# Side-chain requirements of a minibinder against a VOC family protein

The site on this VOC family protein from Alphaproteobacteria posed a problem of mixed chemistry. Its strands and loops presented aromatic and aliphatic side chains alongside histidines, other polar groups and several carboxylates. A binder covering such a surface must fit the nonpolar groups closely while leaving the polar ones either paired or open to water.

Target sequence: MRGLTPYFEVFDMNASLAFYRDQLGFEVLFASPEVQTAEGRFSHFVHLARDGAELMLNTAYDSNERPAQRSEPRWQGCRHTALYIACDDVVGMQAEITAKGLNAPTPATTGYGFLAFSISDPDGHGVVFQQPGSAALA

Starting minibinder, 68 residues: RRRRERILDASPLRRRRSGGETRRFQFALRARRNGDDIEIDSRVSDPDDPEAREWLESFERQARELLA

Co-folded model of the target and the binder:
Amino acid sequence: MRGLTPYFEVFDMNASLAFYRDQLGFEVLFASPEVQTAEGRFSHFVHLARDGAELMLNTAYDSNERPAQRSEPRWQGCRHTALYIACDDVVGMQAEITAKGLNAPTPATTGYGFLAFSISDPDGHGVVFQQPGSAALA
Amino acid sequence: RRRRERILDASPLRRRRSGGETRRFQFALRARRNGDDIEIDSRVSDPDDPEAREWLESFERQARELLA
């Protein structure tokens, strides 16, 4: 087994890119050709990476155009899914994404002894940044 | 360090505009820098579908840009 690349279905690709690309610093490796809709231009599929972390996003509806409403069963399912992202400097990560306008909580020690903070993406997927506990913070 | 390889293995869902059947296109792409040349080996599950070809060609251009 050489890696894991989550595949998330998203309601609003531009909102998801603002979150993952612009605020969390993921780079676009591949994007499908853009479509033009009443809501603007976007790709239906995007493959993202930052360092060793990769993520795929795909729009979650049957048409080229985004429907007016989210699918309620799909949105509830997203709230039960989370990514745990290992990083070398959780405090630095929190400061970086806060400076980019994302409201991220102050890191705290988890019940398993890691320093971590969590946020939610636009579809309700959890995103947890964590590292082993640090004696320097004591 | 200059990247020497790009890989895409994905089965994205494609949605139809008029509510037609939802489809998955399977893509496999391997791009490698070999000296001054970029070598690409790529395929898609539905090679005769114009949209699948458009996506594949777009991914090939993006792979060349990433390795350039």

All structures and binding effects were computed rather than measured, and they may be in error. Each mutant was made from the best design so far, the incumbent, and compared with it. Substitutions always refer to the binder.

## The first strand and the helix

The mutant L13A/R15V/E54F was examined, and predicted binding was greatly diminished. In the starting design, the binder's L13 backbone had hydrogen-bonded to target Y7 and N58, its loop residue R15 had formed a salt bridge with target D62, and its helical E54 had rested on target P33. The mutant could not be placed reliably on the target, so the loss could not be traced to any one contact.

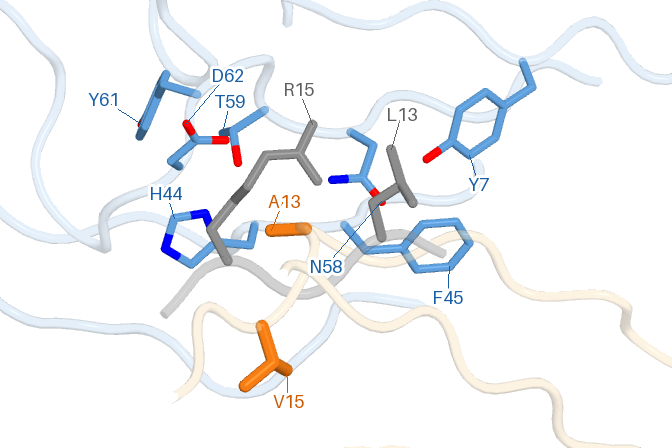
R15V and L13A overlaid on the earlier design's pose near target Y7, N58 and D62, with old side chains gray, new ones orange and target residues blue. In every panel, a dashed line is a polar contact in that particular model; the text goes by what most predictions agree on, which may be fewer bonds.

Given L8W/E54F/F59H, the mutant was expected to fall far short of the incumbent. Binder L8, on the first strand, had lain against target F30, F45 and H47, while binder F59 reached target F30, A31, S32 and F45 from the helix. No dependable complex emerged. Tryptophan may have crowded this aromatic patch, and histidine may have been too polar for it.

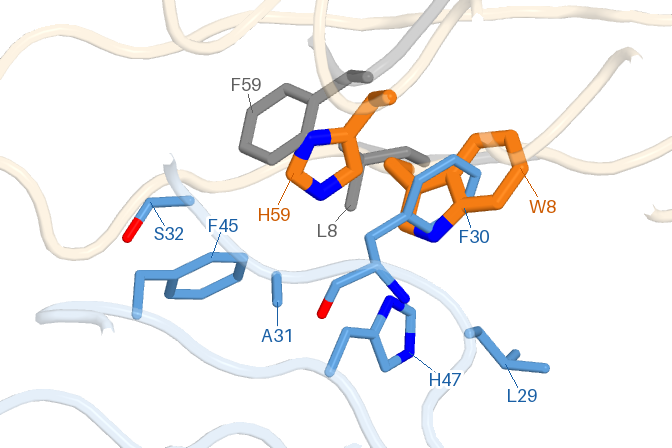
L8W and F59H superposed on the earlier design's pose, with target F30, A31, S32, F45 and H47.

With R6V/S11D/L13P included, the binder was predicted to outbind the incumbent, and all three first-strand substitutions were carried forward. Binder R6 had only grazed target L29 and F30, whereas valine, a nonpolar residue well suited to strands, settled against F30. Binder D11 held no lasting contact, and P13 gave up the backbone hydrogen bonding to target Y7 and N58. Elsewhere, binder R3 gained a salt bridge with target E27, and binder Q62 closed onto target A31.

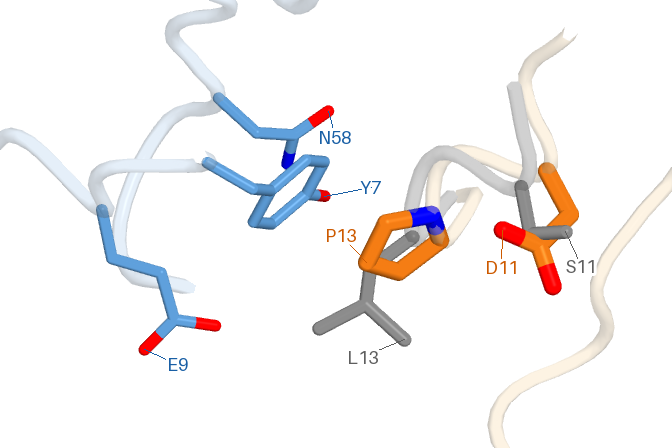
L13P and S11D beside target Y7, E9 and N58.

The binder carrying D11S/P13L/D37R roughly matched the incumbent in modelled binding and was not adopted. The restored binder L13 recovered a backbone hydrogen bond to target N58, and its neighbours R14 and R15 picked up contacts, while positions 11 and 37 made no steady ones. Since reversing two of the previous substitutions cost so little, R6V was the likeliest source of that gain, although D37R on the third strand clouded the comparison.

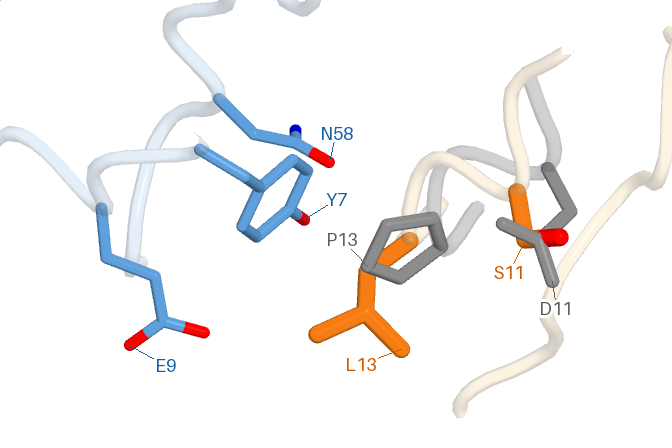
P13L and D11S beside target Y7, E9 and N58.

## Residues around target F30 and F45

R3L/L8P/R16E sharply weakened predicted binding and left no trustworthy pose. It removed both the binder arginine paired with target E27 and the leucine spanning target F30, F45 and H47; binder R16 had only brushed target D62. Proline lacks a backbone amide hydrogen and may also have distorted the strand.

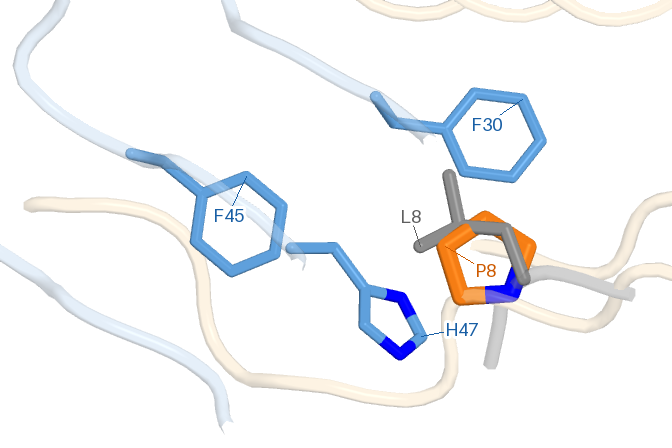
L8P overlaid on the earlier design's pose, with target F30, F45 and H47.

When L8I/E54S was examined, computed binding was severely diminished, and the binder's placement became uncertain. Isoleucine is as nonpolar as leucine but branches closer to the backbone, so the patch at target F30, F45 and H47 may have been selective for shape. Shortening binder E54, which had touched target P33, was another possible cause.

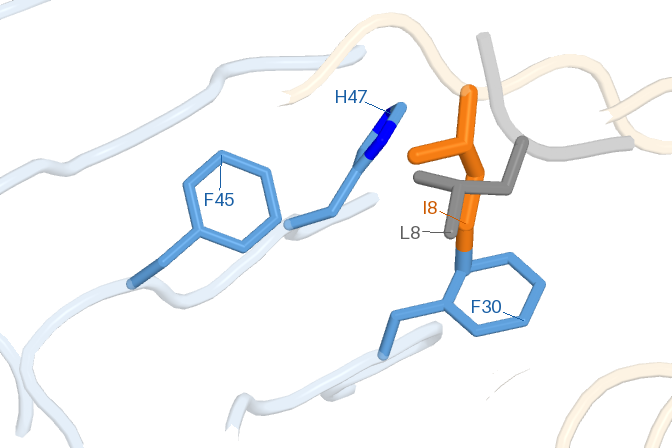
L8I among target F30, F45 and H47.

Given L8N/A10L, the mutant was expected to bind far less well than the incumbent, and no convincing complex was obtained. Asparagine put a polar amide where binder L8 had met the target's rings, and leucine added bulk where binder A10 had touched target F45. The cost of burying an unpaired amide was a plausible explanation, though the substitutions were not separated.

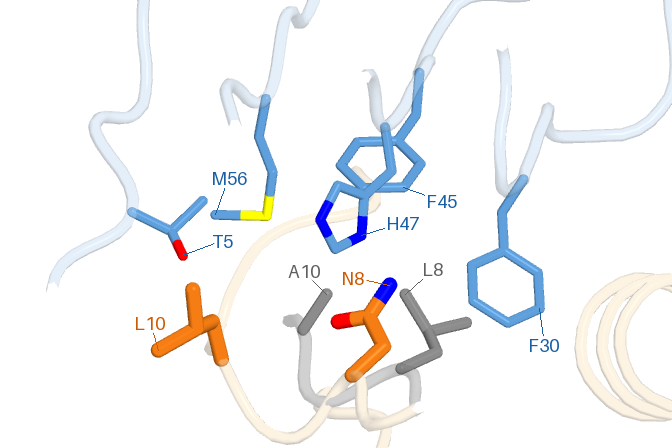
L8N and A10L near target F30, F45, H47 and M56.

With R15Q/L29I/L66E present, the binder was predicted to underperform the incumbent by a wide margin. Binder R15 had lain along target D62 and S63, the binder's second-strand L29 against target F30, and its helical L66 against the target's own L29. The new contacts could not be established, but a carboxylate at position 66 would probably have been a poor partner for the target leucine.

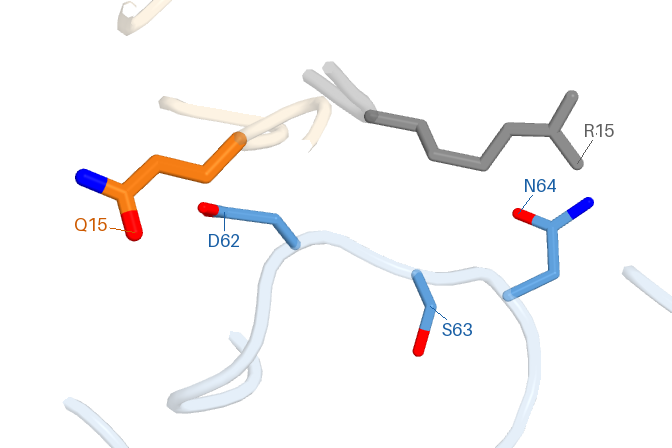
R15Q superposed on the earlier design's pose, with target D62, S63 and N64.

## The helix face and the neighbouring strands

The binder carrying I7S/S18A/S58A outperformed the incumbent in predicted binding and replaced it. Local contacts explained little: binder position 7 still skimmed target F30 and H47, position 18 still had no steady partner, and position 58 still met target P33. Alanine favors helices and may have suited the nonpolar proline ring better than serine did. Binder R15 also regained its salt bridge with target D62, but no single substitution could be credited.

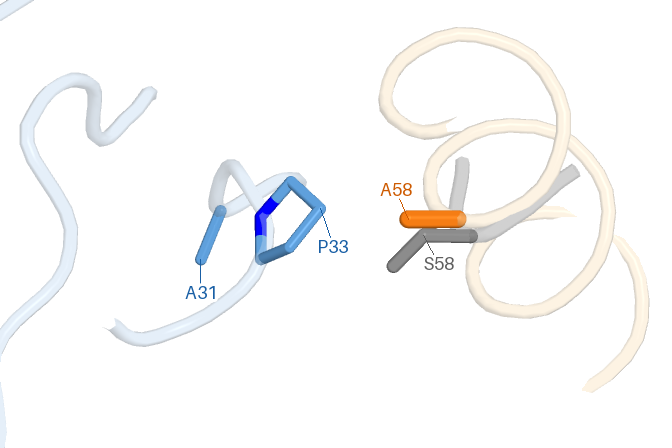
S58A beside target A31 and P33.

W55Y/A63F greatly weakened modelled binding, and the mutant found no well-defined position on the target. On the binder helix, W55 had covered target S32, P33 and F45, and A63 had sat against target F30. Tyrosine offered less ring surface than tryptophan, while phenylalanine may have overfilled a space occupied by a methyl group.

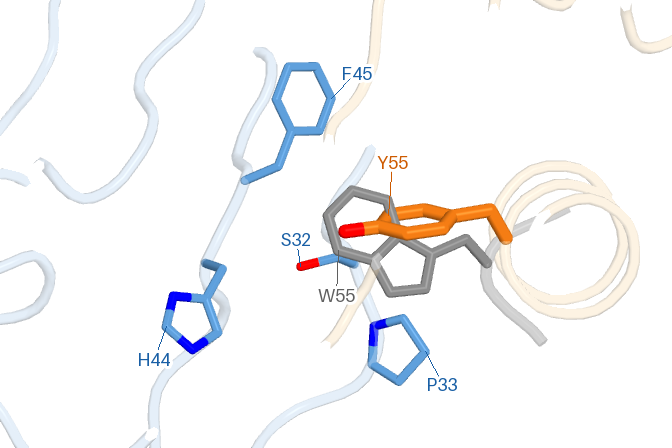
W55Y overlaid on the earlier design's pose, with target S32, P33, H44 and F45.

The mutant V6Y/S7I/I38V was examined, and expected binding was much diminished, with no credible pose. Binder V6 had packed against target F30, S7 had made only glancing contact, and I38 on the third strand had made none that persisted. Because earlier incumbents had accommodated isoleucine at position 7, the bulky tyrosine seemed the stronger suspect, although I38V could have affected the binder's fold.

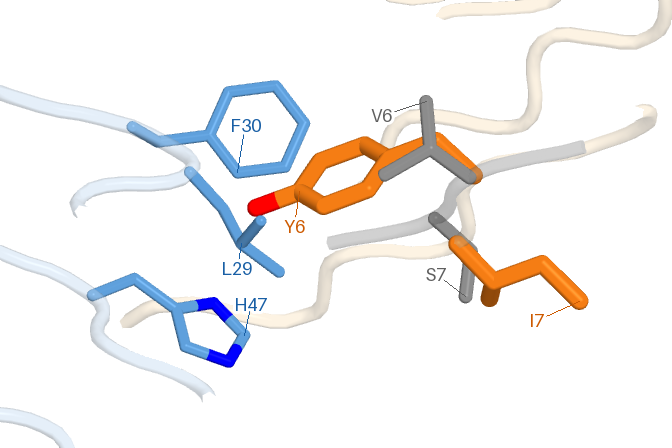
V6Y and S7I superposed on the earlier design's pose, with target L29, F30 and H47.

Given R3A/L8A/L29E, the mutant was expected to fall far below the incumbent. Binder L8 and L29 had both contacted target F30; one was now truncated and the other charged. The binder's salt-bridge partner for target E27 was also gone. No reliable arrangement was found, but the result was consistent with target F30 needing nonpolar cover.

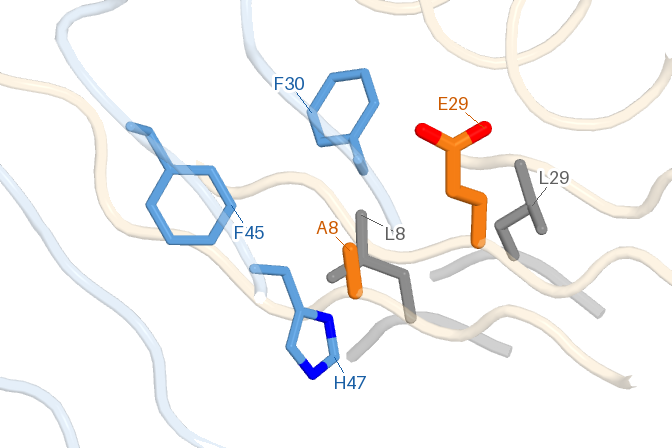
L8A and L29E near target F30, F45 and H47.

## The polar edge and its border with the aromatic patch

With R3Y/R15G included, the binder was predicted to track the incumbent closely, and the incumbent was retained. Binder Y3 replaced the salt bridge to target E27 with a hydrogen bond and leaned on target E27 and L29. Binder G15 lost the salt bridge to target D62 and scarcely reached that residue. Neither ion pair appeared indispensable, though the tyrosine may have offset a loss. The earlier setbacks involving R15 therefore probably owed more to the accompanying substitutions.

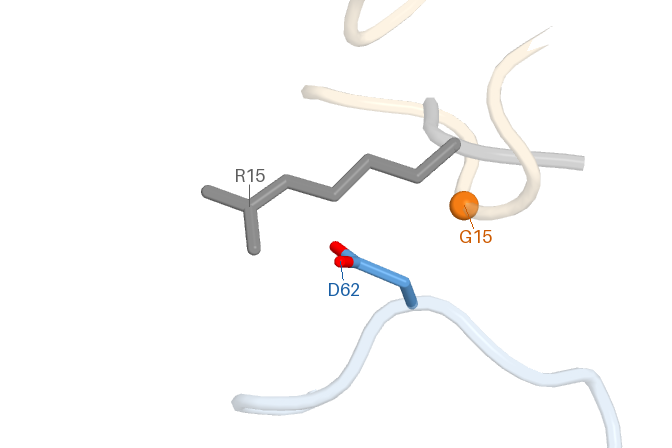
R15G beside target D62.

The binder carrying S7M/P12W/R16S underperformed the incumbent in computed binding. Binder P12 had rested on target F45, whereas tryptophan lay against target H44 and N58 and hydrogen-bonded to the latter. Positions 7 and 16 stayed peripheral, and the salt bridge to target D62 passed from binder R15 to R14. New contacts, including one between binder L66 and target F30, apparently did not make up for leaving F45 or for accommodating the large indole.

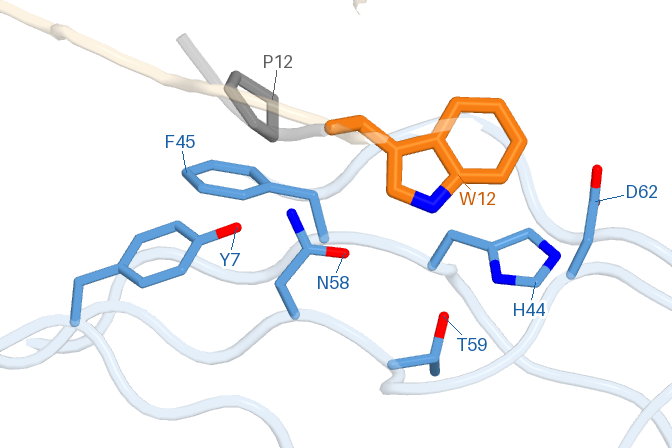
P12W among target Y7, H44, F45 and N58.

R15W/E54R/F59H strongly weakened predicted binding, leaving the complex unresolved. Binder R15, the partner of target D62, had already proved replaceable, which directed suspicion to the helix. There, histidine again replaced the phenylalanine covering target F30, A31 and F45, and the charge beside target P33 was reversed. Both mutants containing F59H also altered E54, so these effects remained entangled.

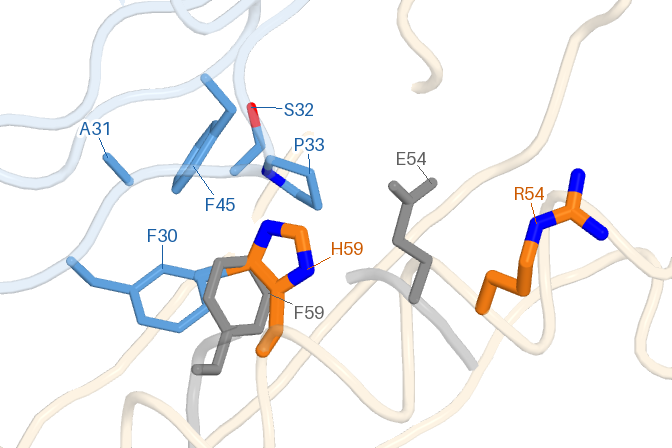
F59H and E54R near target F30, A31, S32, P33 and F45.

When A10F/R16N was examined, predicted binding was essentially unaffected, and the pair was not kept. Binder F10 reached target Y7 and N58 as well as F45, while N16 had no steady partner. However, binder P12 shifted from target F45 to Y7, and binder Q62 lost its packing against target A31, so gains and losses may have cancelled. This tolerance of bulk at position 10 suggested that L8N had been the more damaging half of L8N/A10L.

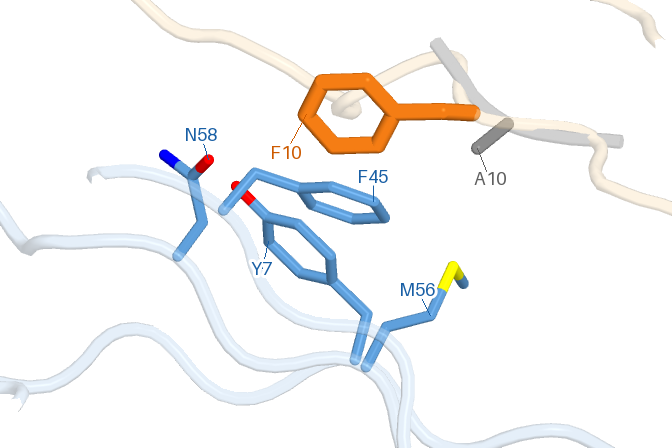
A10F among target Y7, F45, M56 and N58.

Given R15K/L29P/L66D, the mutant was expected to lag far behind the incumbent, and it could not be positioned with confidence. Lysine preserved the positive charge facing target D62. The likelier causes were the proline in the binder's second strand, where leucine had met target F30, and the aspartate in its helix, where leucine had met target L29.

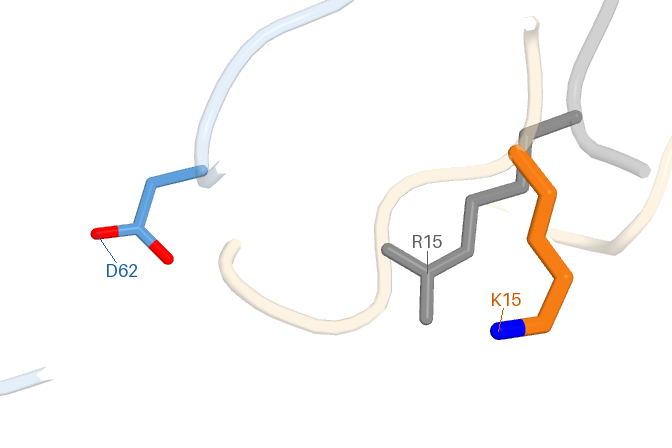
R15K beside target D62.

With D9T/P12I included, the binder was predicted to outbind the incumbent, and both substitutions were carried forward. Unlike tryptophan, isoleucine at binder position 12 kept the contact with target F45 while extending to N58. Binder T9 only skimmed target M56. Nearby, the binder's P13 backbone gained a hydrogen bond to target N58 and its R14 engaged target H44, although its R15 released target D62. Both new residues are β-branched and may have steadied the strand in a favorable shape.

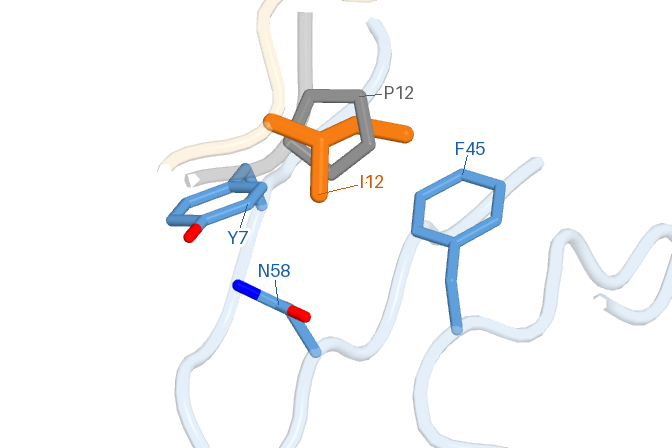
P12I among target Y7, F45 and N58.

R17K/W55Y weakened predicted binding and was not adopted. In the binder loop, R17 had contacted target E65 through packing and a backbone hydrogen bond, whereas lysine made only fleeting contact. Binder Y55 retained target S32 and P33 but lost H44 and F45, and binder E54 and F59 slipped from target P33 and S32, respectively. The smaller ring seemed unable to span the surface that tryptophan had covered, though R17K may have shared in the loss.

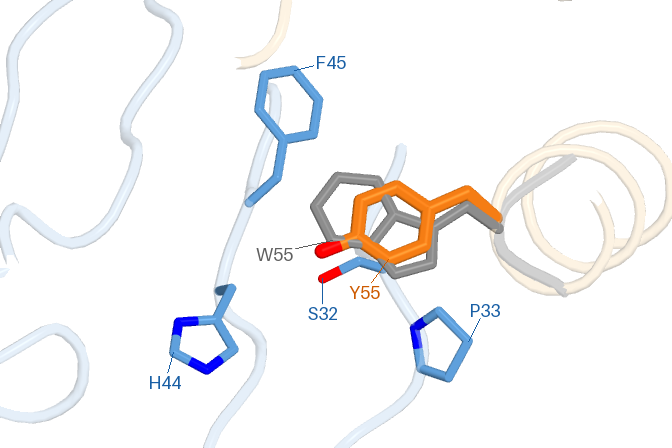
W55Y beside target S32, P33, H44 and F45.

## The assembled interface

The best design overall carried R6V/I7S/D9T/S11D/P12I/L13P/S18A/S58A and was predicted to bind far better than the starting design, through a confidently modelled interface.

Final sequence: RRRREVSLTADIPRRRRAGGETRRFQFALRARRNGDDIEIDSRVSDPDDPEAREWLEAFERQARELLA

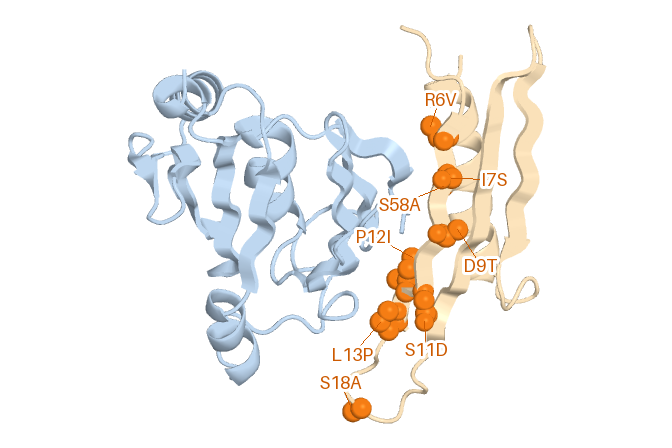
The whole final complex, with the target pale blue, the binder pale orange and side chains that differ from the start as orange spheres.

The predictions favored close nonpolar cover of target F30 and F45. Binder V6, L29 and A63 met F30, binder I12 and W55 met F45, and binder L8 and F59 bridged the two. The preferred side chains were leucine at 8 and 29, compact branched residues at 6 and 12, tryptophan at 55, phenylalanine at 59 and alanine at 63. Along the helix, binder E54 and the small A58 adjoined target P33, binder L66 covered target L29, and binder Q62 hydrogen-bonded to the backbone of target A31.

At the polar edge, the favored design paired binder R3, R14 and R15 with target E27, D62 and E9, respectively, and added hydrogen bonds to target H44, N58 and E65. This region appeared more forgiving, since positions 3 and 15 could together lose their charge at little predicted cost.

The predictions disfavored mutants that replaced binder L8 or L29, even with isoleucine, or that altered E54. They also disfavored those with large aromatics at 6, 12 or 63, tyrosine at 55, histidine at 59 or an acidic residue at 66. Because these substitutions always came with others, each warning remained an inference. Overall, the predictions favored keeping the nonpolar centre intact and adding modestly sized side chains along its border.